An isoleucine near the end of a helix is the centerpiece of this site, and the starting nanobody gathers side chains from each of its CDR loops around it. The target is a Rossmann fold nucleotide-binding protein-like protein from Caldivirga.

Target sequence: MQVAIAAHSGEYRDEHVKAVKDVIDGLTQCKPTILLGGYWGLMRVVADEAISRGLRVVLILPIENENIEAPKDAVIVRTGMEFRERSVVLVRSSDSLIAIGGAVGTIMEALLAYAMGKPTIVLKGTGFPTDRLELAFPDYVDDRRTSRILYVTNPREAGKLACISSGIQVKEQG

Starting nanobody: QVQLQESGGGLVQAGGSLRLSCAASGNISSIRDMGWYRQAPGKEREFVAAIRRRGSAVYADSVKGRFTISRDNAKNTVYLQMNSLKPEDTAVYYCASNLSYYWGQGTQVTVSS

Computed backbone of the complex, before any changes:
């Protein structure tokens, strides 16, 4: 099982670190491989916590940052792609996605998972722009209904729900 | 389409037990996980429990140890055994599948003190 975690690439607060720890705690039940777009911002916190819990971490790196210093235990995939293109590889490679909070890049990754019919879990109450997703799309993003985004307030429940997810909700037709 | 039909709700005294059932029909080959959510008056809907087709289950912290989810794949039915009920468990309980992609109509559970 491979779970993509979409997380903010910029500044974060202690409450976000606590949320990451709780998400990873929920994921330990199924011990998934964690897919991340990088090793900076909140993604670094996710990677470090996952590694400390014995989870495999795969970093799907964009060309802009393909030579970053990363933990020895992380698997590095140098895509040769710019940030936006790399996000497609990240999400396509996952079985499900958890958005822990972030801005446009995190929103795009949640919408990519939706469009691909993948189980998509969005943590709310984060203080990031991703909190607005439920206001705009409480049920479905469009009439294709390829997925239904599951909004949660409890970070540990986000990890638990990712562990029970299985397969594409509705096969994409396009 | 998948249809989910809940049953087994009702009135029970604090400390008592209830067993909820949810039968799935329609395109049952598309059903993955099944679970339960609940909504008390004036509150947001909250996760209760969910179970994979192969029996792996997760619970909300508030119900762990008191509630047990189980599944009969031959009958396409999921059950929620609710023990040691408290007034705080009073809510409409909704069956859901595929991480809330499909929903039932809900069944009322009322726990009196």
């Amino acid at each position: 099982m491979q779970v993509a975690i979409a997380a903010h690439s910029g500044e974060y607060r202690d409450e976000h670190v606590k949320a990451v720890k709780d998400v990873i705690d929920g994921l330990t039940q199924c011990k998934p491989t964690i897919l991340l777009g990088g090793y900076w911002g909140l993604m670094r916190v996710v990677a470090d916590e996952a590694i400390s819990r014995g989870l495999r971490v795969v970093l799907i790196l964009p060309i802009e940052n393909e030579n970053i210093e990363a933990p020895k235990d992380a698997v590095i995939v140098r895509t040769g792609m710019e940030f936006r293109e790399r996000s497609v590889v990240l999400v396509r490679s996952s079985d499900s996605l958890i958005a822990i909070g972030g801005a446009v890049g995190t929103i795009m990754e949640a919408l990519l998972a939706y469009a691909m019919g993948k189980p998509t879990i969005v943590l709310k109450g984060t203080g990031f722009p991703t909190d607005r997703l439920e206001l705009a799309f409480p049920d479905y993003v469009d009439d294709r209904r390829t997925s239904r985004i599951l909004y949660v307030t409890n970070p540990r429940e986000a990890g638990k729900l990712a562990c029970i997810s299985s397969g594409i909700q509705v096969k994409e037709q396009g | 389409q998948v249809q989910l039909q809940e049953s087994g709700g009702g009135l029970v005294q604090a400390g008592g037990s209830l067993r909820l059932s949810c039968a799935a029909s329609g395109n049952i080959s598309s059903i993955r996980d099944m679970g339960w959510y609940r909504q008390a008056p004036g509150k947001e809907r909250e996760f209760v429990a969910a179970i994979r087709r192969r029996g792996s289950a997760v619970y909300a912290d508030s119900v762990k140890g008191r509630f047990t989810i189980s599944r009969d794949n031959a009958k396409n039915t999921v059950y929620l055994q609710m023990n040691s009920l408290k007034p705080e468990d009073t809510a409409v309980y909704y069956c859901a599948s595929n991480l809330s992609y499909y929903w039932g109509q809900g069944t009322q559970v009322t726990v009196s003190s």

Numbering runs sequentially along each chain, with no antibody scheme, making that isoleucine target I164. Binder D33, A50, R52, V58 and L99 surround it. Along the same helix, the binder's framework lays F47 against target E157 and L161 and pairs D61 with target R156 and K160. CDR3 reaches over to the target loop around R148.

All structures here are computed, so every effect on binding is a prediction rather than a measurement.

## Mutant 1: two CDR3 neighbors

With S100->H + Y101->W, the nanobody is predicted to bind far more weakly than the starting design. Binder S100 originally makes a backbone hydrogen bond to target R148, while Y101 nestles among target Y140, S147, R148, Q169 and V170 and hydrogen bonds to the R145 backbone. The mutant cannot be placed reliably. Larger side chains may crowd this loop, though neither swap is isolated.

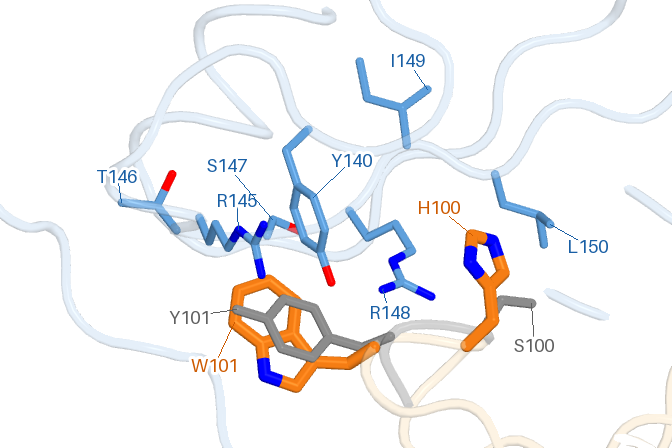
S100->H + Y101->W, with old side chains gray, new ones orange and target residues, including Y140, R145 and R148, blue. The close-ups each come from a single predicted structure, whose polar contacts are dashed; only those that persist from model to model count as bonds in the text.

## Mutant 2: arginines in CDR1 and CDR2

R32->L + R52->F is predicted to bind much more weakly. In the starting design, binder R32 rests against target S166 and R52 against target I164. Hydrophobic replacements might seem suited to an isoleucine, but they remove two flexible, charged side chains at once. With no dependable model of the complex, the cause stays open.

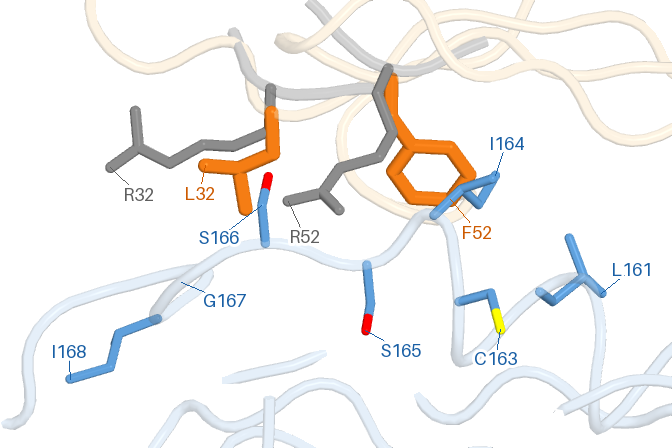
R32->L + R52->F, laid onto the earlier pose beside target I164 and S166.

## Mutant 3: polar swaps in CDR3

The prediction for L99->T + Y101->E is that it binds far more weakly. Binder L99 normally covers target L161, I164 and S165, and Y101 lies along the R148 loop. The new side chains have no trustworthy position, but threonine is shorter than leucine and glutamate replaces a ring with a charge, so lost nonpolar contact is a plausible cost.

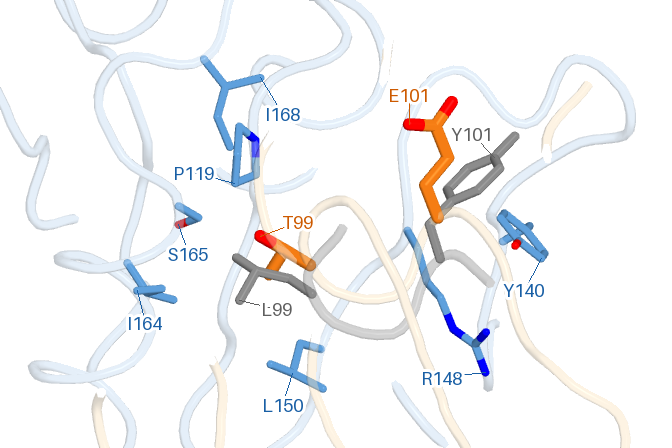
L99->T + Y101->E near target Y140, R148, L150 and I164.

## Mutant 4: the tyrosine hydroxyl

Y101->F alone is predicted to bind much more weakly. Phenylalanine keeps the ring that meets target Y140 and R148, yet no clear binding mode survives. Only the hydroxyl is missing, which suggests that it supplies the hydrogen bond to the target R145 backbone and helps fix CDR3 in place.

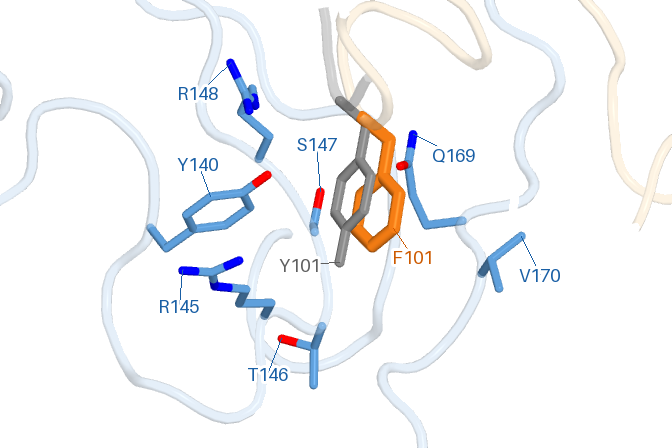
Y101->F among target Y140, R145, S147 and R148.

## Mutant 5: position 57 in CDR2

A57->Q gives a nanobody predicted to bind far more weakly. Binder A57 holds target Q29 through a backbone hydrogen bond, which glutamine could in principle also make. The mutant's placement is uncertain, and the old contact does not explain the result.

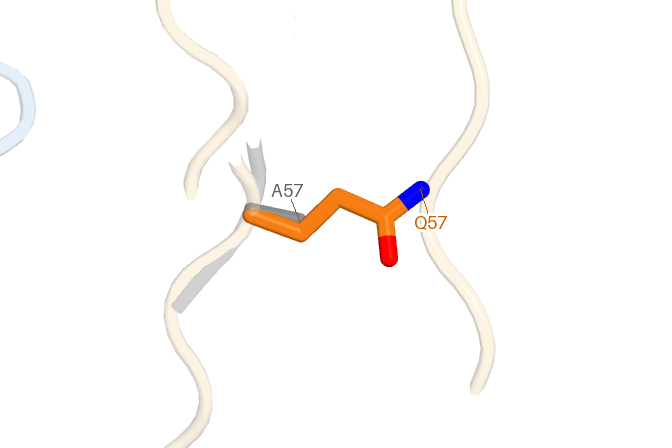
A57->Q laid onto the earlier pose, with no target residue close enough to draw.

## Mutant 6: positions 98 and 99

Carrying N98->E + L99->S, the binder is predicted to bind much more weakly. Its N98 starts with a backbone hydrogen bond to target Q169, and its L99 sits on the helix; neither replacement can be located with confidence. As in mutant 3, a small polar residue replaces the leucine, hinting that hydrophobic bulk matters there, although the new charge could also contribute.

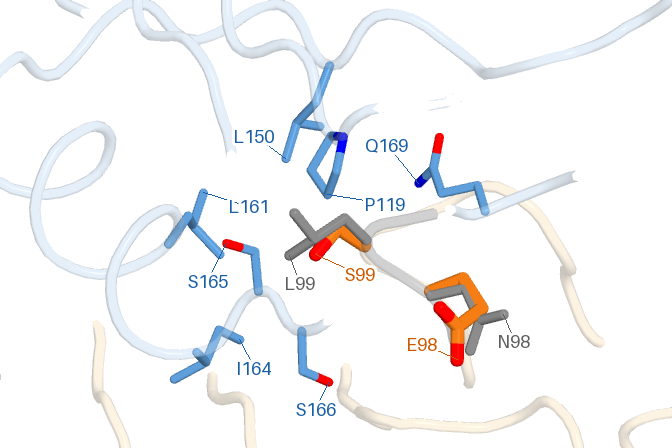
N98->E + L99->S, superimposed on the earlier pose near target L161, I164 and Q169.

## Mutant 7: threonine at 100

S100->T is predicted to bind more tightly, and it becomes the working design. Threonine keeps the backbone hydrogen bond to target R148, while neighboring binder L99 gains contact with target I121 on a strand. A beta-branched residue favors an extended backbone, so it may steady this stretch of CDR3 and seat the leucine better.

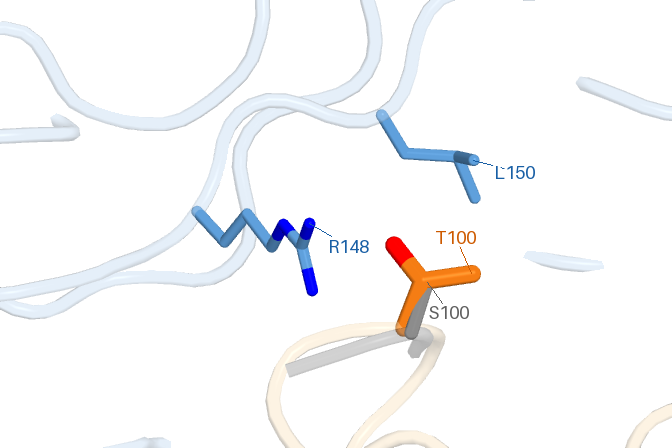
S100->T beside target R148 and L150.

## Mutant 8: both ends of CDR2

Against the new working design, A50->P + V58->R is predicted to bind far more weakly. Binder A50 and V58 both lean on target I164, and V58 also meets target K160. The mutant has no well-defined position on the target. Proline could distort the binder's strand, and arginine would bring positive charge near the lysine; either might be responsible.

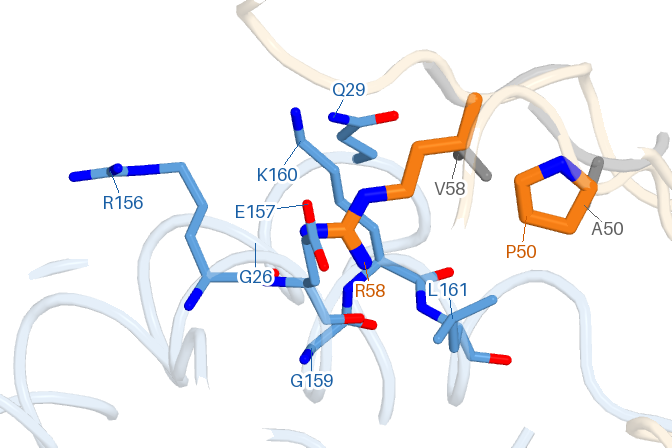
A50->P + V58->R, overlaid on the earlier pose near target Q29, E157, K160 and L161.

## Mutant 9: aspartate at 100

After T100->D, the nanobody is predicted to bind much more weakly. Binder T100 bonds to target R148, so a salt bridge might look attractive, but the existing bond is a backbone one and no convincing complex emerges. Aspartate may suit the local backbone poorly, or be costly to bury near target L150.

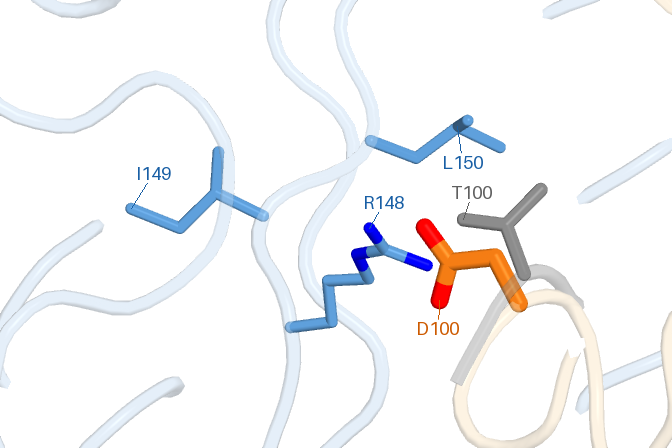
T100->D alongside target R148, I149 and L150.

## Mutant 10: threonine at 50

A50->T is predicted to bind far more weakly. The methyl of binder A50 sits directly against target I164, and with threonine the docking becomes unreliable. The simplest reading, also consistent with the proline mutant, is that there is little room for more than alanine.

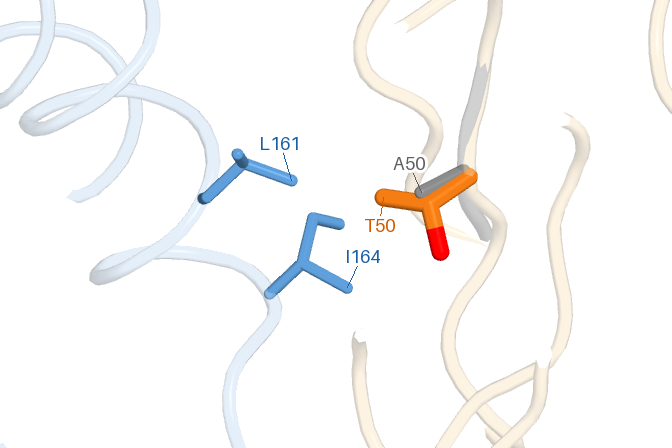
A50->T, placed on the earlier pose next to target L161 and I164.

## Mutant 11: serine at 98

With N98->S, the design is predicted to bind more weakly. In the working design, binder N98 no longer has a stable target contact, whereas serine grazes target S166, G167 and I168. Binder D33 also gains contact with target S165 and a hydrogen bond to the S166 backbone, and L99 reaches target P119. These gains do not explain the loss; perhaps asparagine helps shape CDR3.

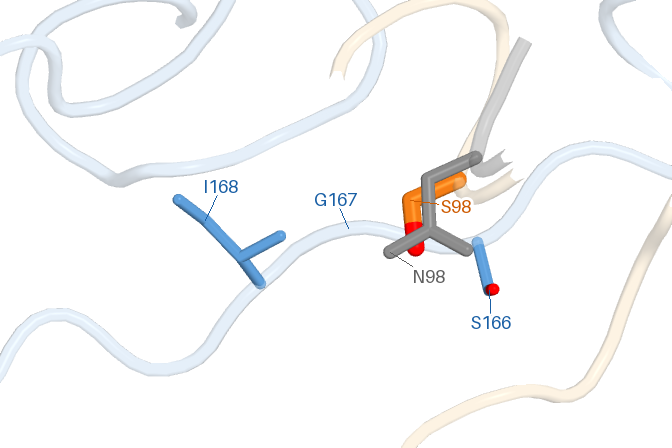
N98->S near target S166, G167 and I168.

## Mutant 12: positions 34 and 52

M34->S + R52->N is predicted to bind more tightly, and both swaps join the working design. Binder position 34 has no consistent target contact before or after. At 52, asparagine stays against target I164 but gives up arginine's hydrogen bond to the target C163 backbone. A compact polar residue may fit the helix end better, or serine may act indirectly within the nanobody; the credit cannot be divided.

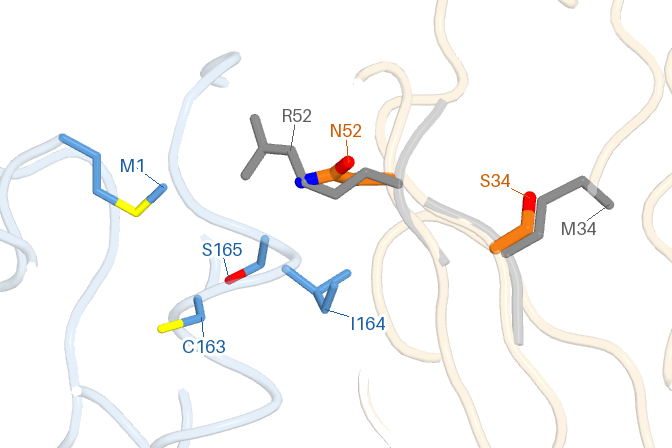
M34->S + R52->N with target M1, C163, I164 and S165.

## Mutant 13: aspartate at 56

Adding S56->D yields a binder predicted to bind more tightly, so the swap is carried forward. Serine and aspartate alike only brush target I164, and the gains appear nearby. Binder N52 now meets target I168, and R54 hydrogen bonds to the backbone of target S166 and G167. The aspartate may organize the arginine-rich CDR2 loop so that it faces the segment after the helix.

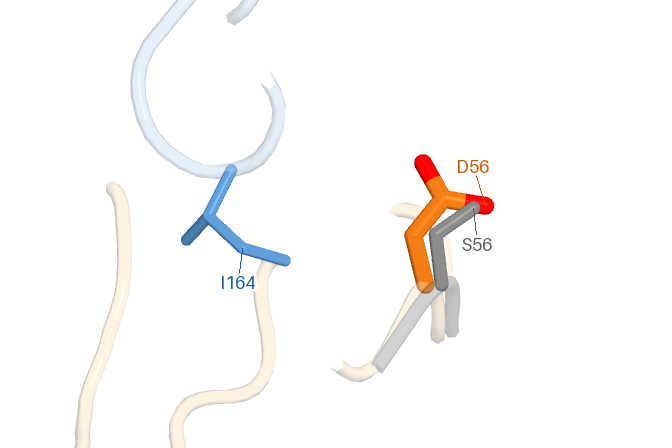
S56->D next to target I164.

## Mutant 14: histidine in CDR1

S30->H is predicted to bind about as tightly as the working design, and it is not kept. Binder S30 skims target V170 and K171, while histidine makes fuller contact with K171. That lysine lies near the end of the target chain, where extra contact with a probably mobile segment may be worth little.

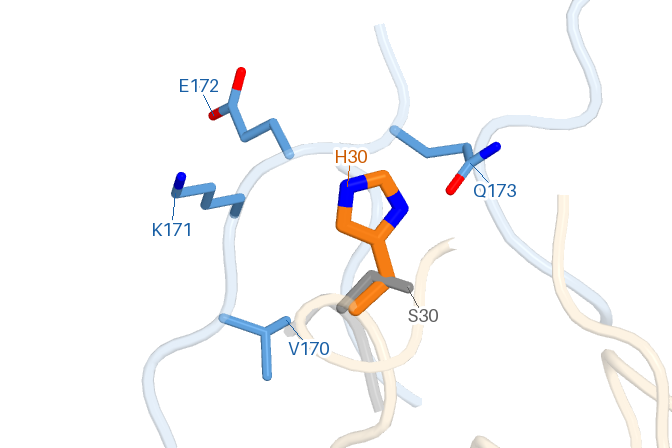
S30->H by target V170, K171, E172 and Q173.

## Mutant 15: positions 51 and 101

The pair I51->A + Y101->V is predicted to bind far more weakly. Binder position 51 makes only glancing contact with target I164 either way. Valine at 101 makes a backbone hydrogen bond to target Y140, but loses tyrosine's broad contact with target Y140, R145, S147, R148 and Q173, along with its bond to the R145 backbone. Binder R32 also leaves target P119 and S165, and N52 loses a hydrogen bond it has acquired to the target I164 backbone. Mutant 4 makes the tyrosine the likelier cause, though shrinking I51 could disturb CDR2.

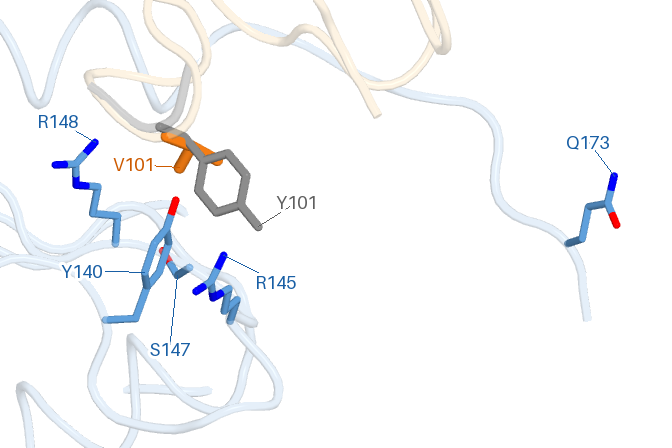
Y101->V among target Y140, R145, S147, R148 and Q173.

## Mutant 16: the CDR2 arginine pair

R53->D + R54->H is predicted to bind more weakly. Both binder arginines lie against target I168, and R54 bonds to the backbone of target S166 and G167; neither replacement keeps a lasting contact. Binder R32 also loses target P119, S165 and I168, although N98 picks up I168. The shorter side chains probably lack the reach to engage this loop.

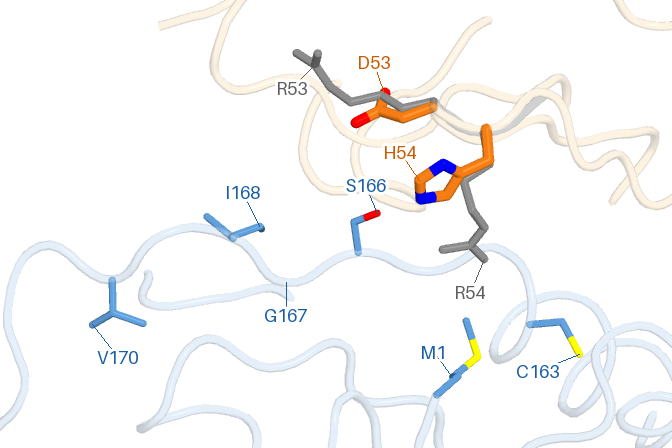
R53->D + R54->H with target S166, G167 and I168.

## Mutant 17: positions 58 and 100

With V58->L + T100->A, the nanobody is predicted to bind much more weakly. In the working design, binder V58 fits against target K160 and I164, and T100 contacts target L150 as well as bonding to R148. The mutant's orientation is unresolved. Leucine may crowd the helix, and alanine gives up threonine's branching, but the effects cannot be separated.

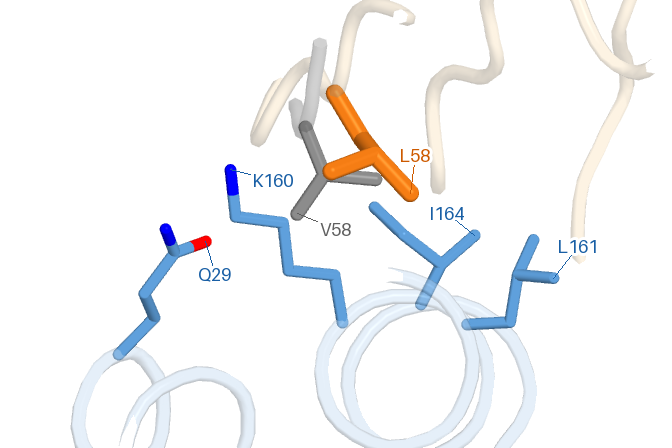
V58->L near target Q29, K160, L161 and I164.

## The resulting design

The best design is mutant 13, which carries M34->S + R52->N + S56->D + S100->T. It is predicted to bind far more tightly than the starting nanobody, and its interface is modeled with confidence.

Final sequence: QVQLQESGGGLVQAGGSLRLSCAASGNISSIRDSGWYRQAPGKEREFVAAINRRGDAVYADSVKGRFTISRDNAKNTVYLQMNSLKPEDTAVYYCASNLTYYWGQGTQVTVSS

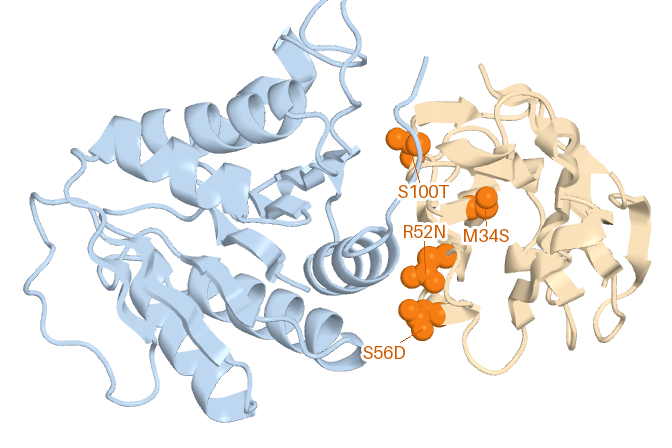
The whole final complex, with the target pale blue, the binder pale orange and the side chains that differ from the start as orange spheres.

## What this target wants

The predictions favor a close nonpolar fit around target L161 and I164, with alanine at binder position 50, valine at 58, phenylalanine at 47 and leucine at 99, which also reaches target I121 and L150. Polar contacts flank this patch: binder D61 forms salt bridges with target R156 and K160, and A57 and Y59 make backbone hydrogen bonds to target Q29 and K160, respectively. Binder F47, Y59 and D61 are never varied, so their roles rest on contacts alone.

At the target's R148 loop, the models prefer threonine at binder position 100 and tyrosine, hydroxyl included, at 101. At target S166 to I168, they favor the long arginines at binder positions 53 and 54, apparently supported by aspartate at 56, with R32 contributing from CDR1. Asparagine at 52 and serine at 34 are favored as a pair.

The single swaps to avoid, on these predictions, are threonine at 50, glutamine at 57, aspartate at 100, phenylalanine at 101 and, less severely, serine at 98. Larger residues at 58 and small polar ones at 99 also look unfavorable, though that evidence comes only from paired swaps.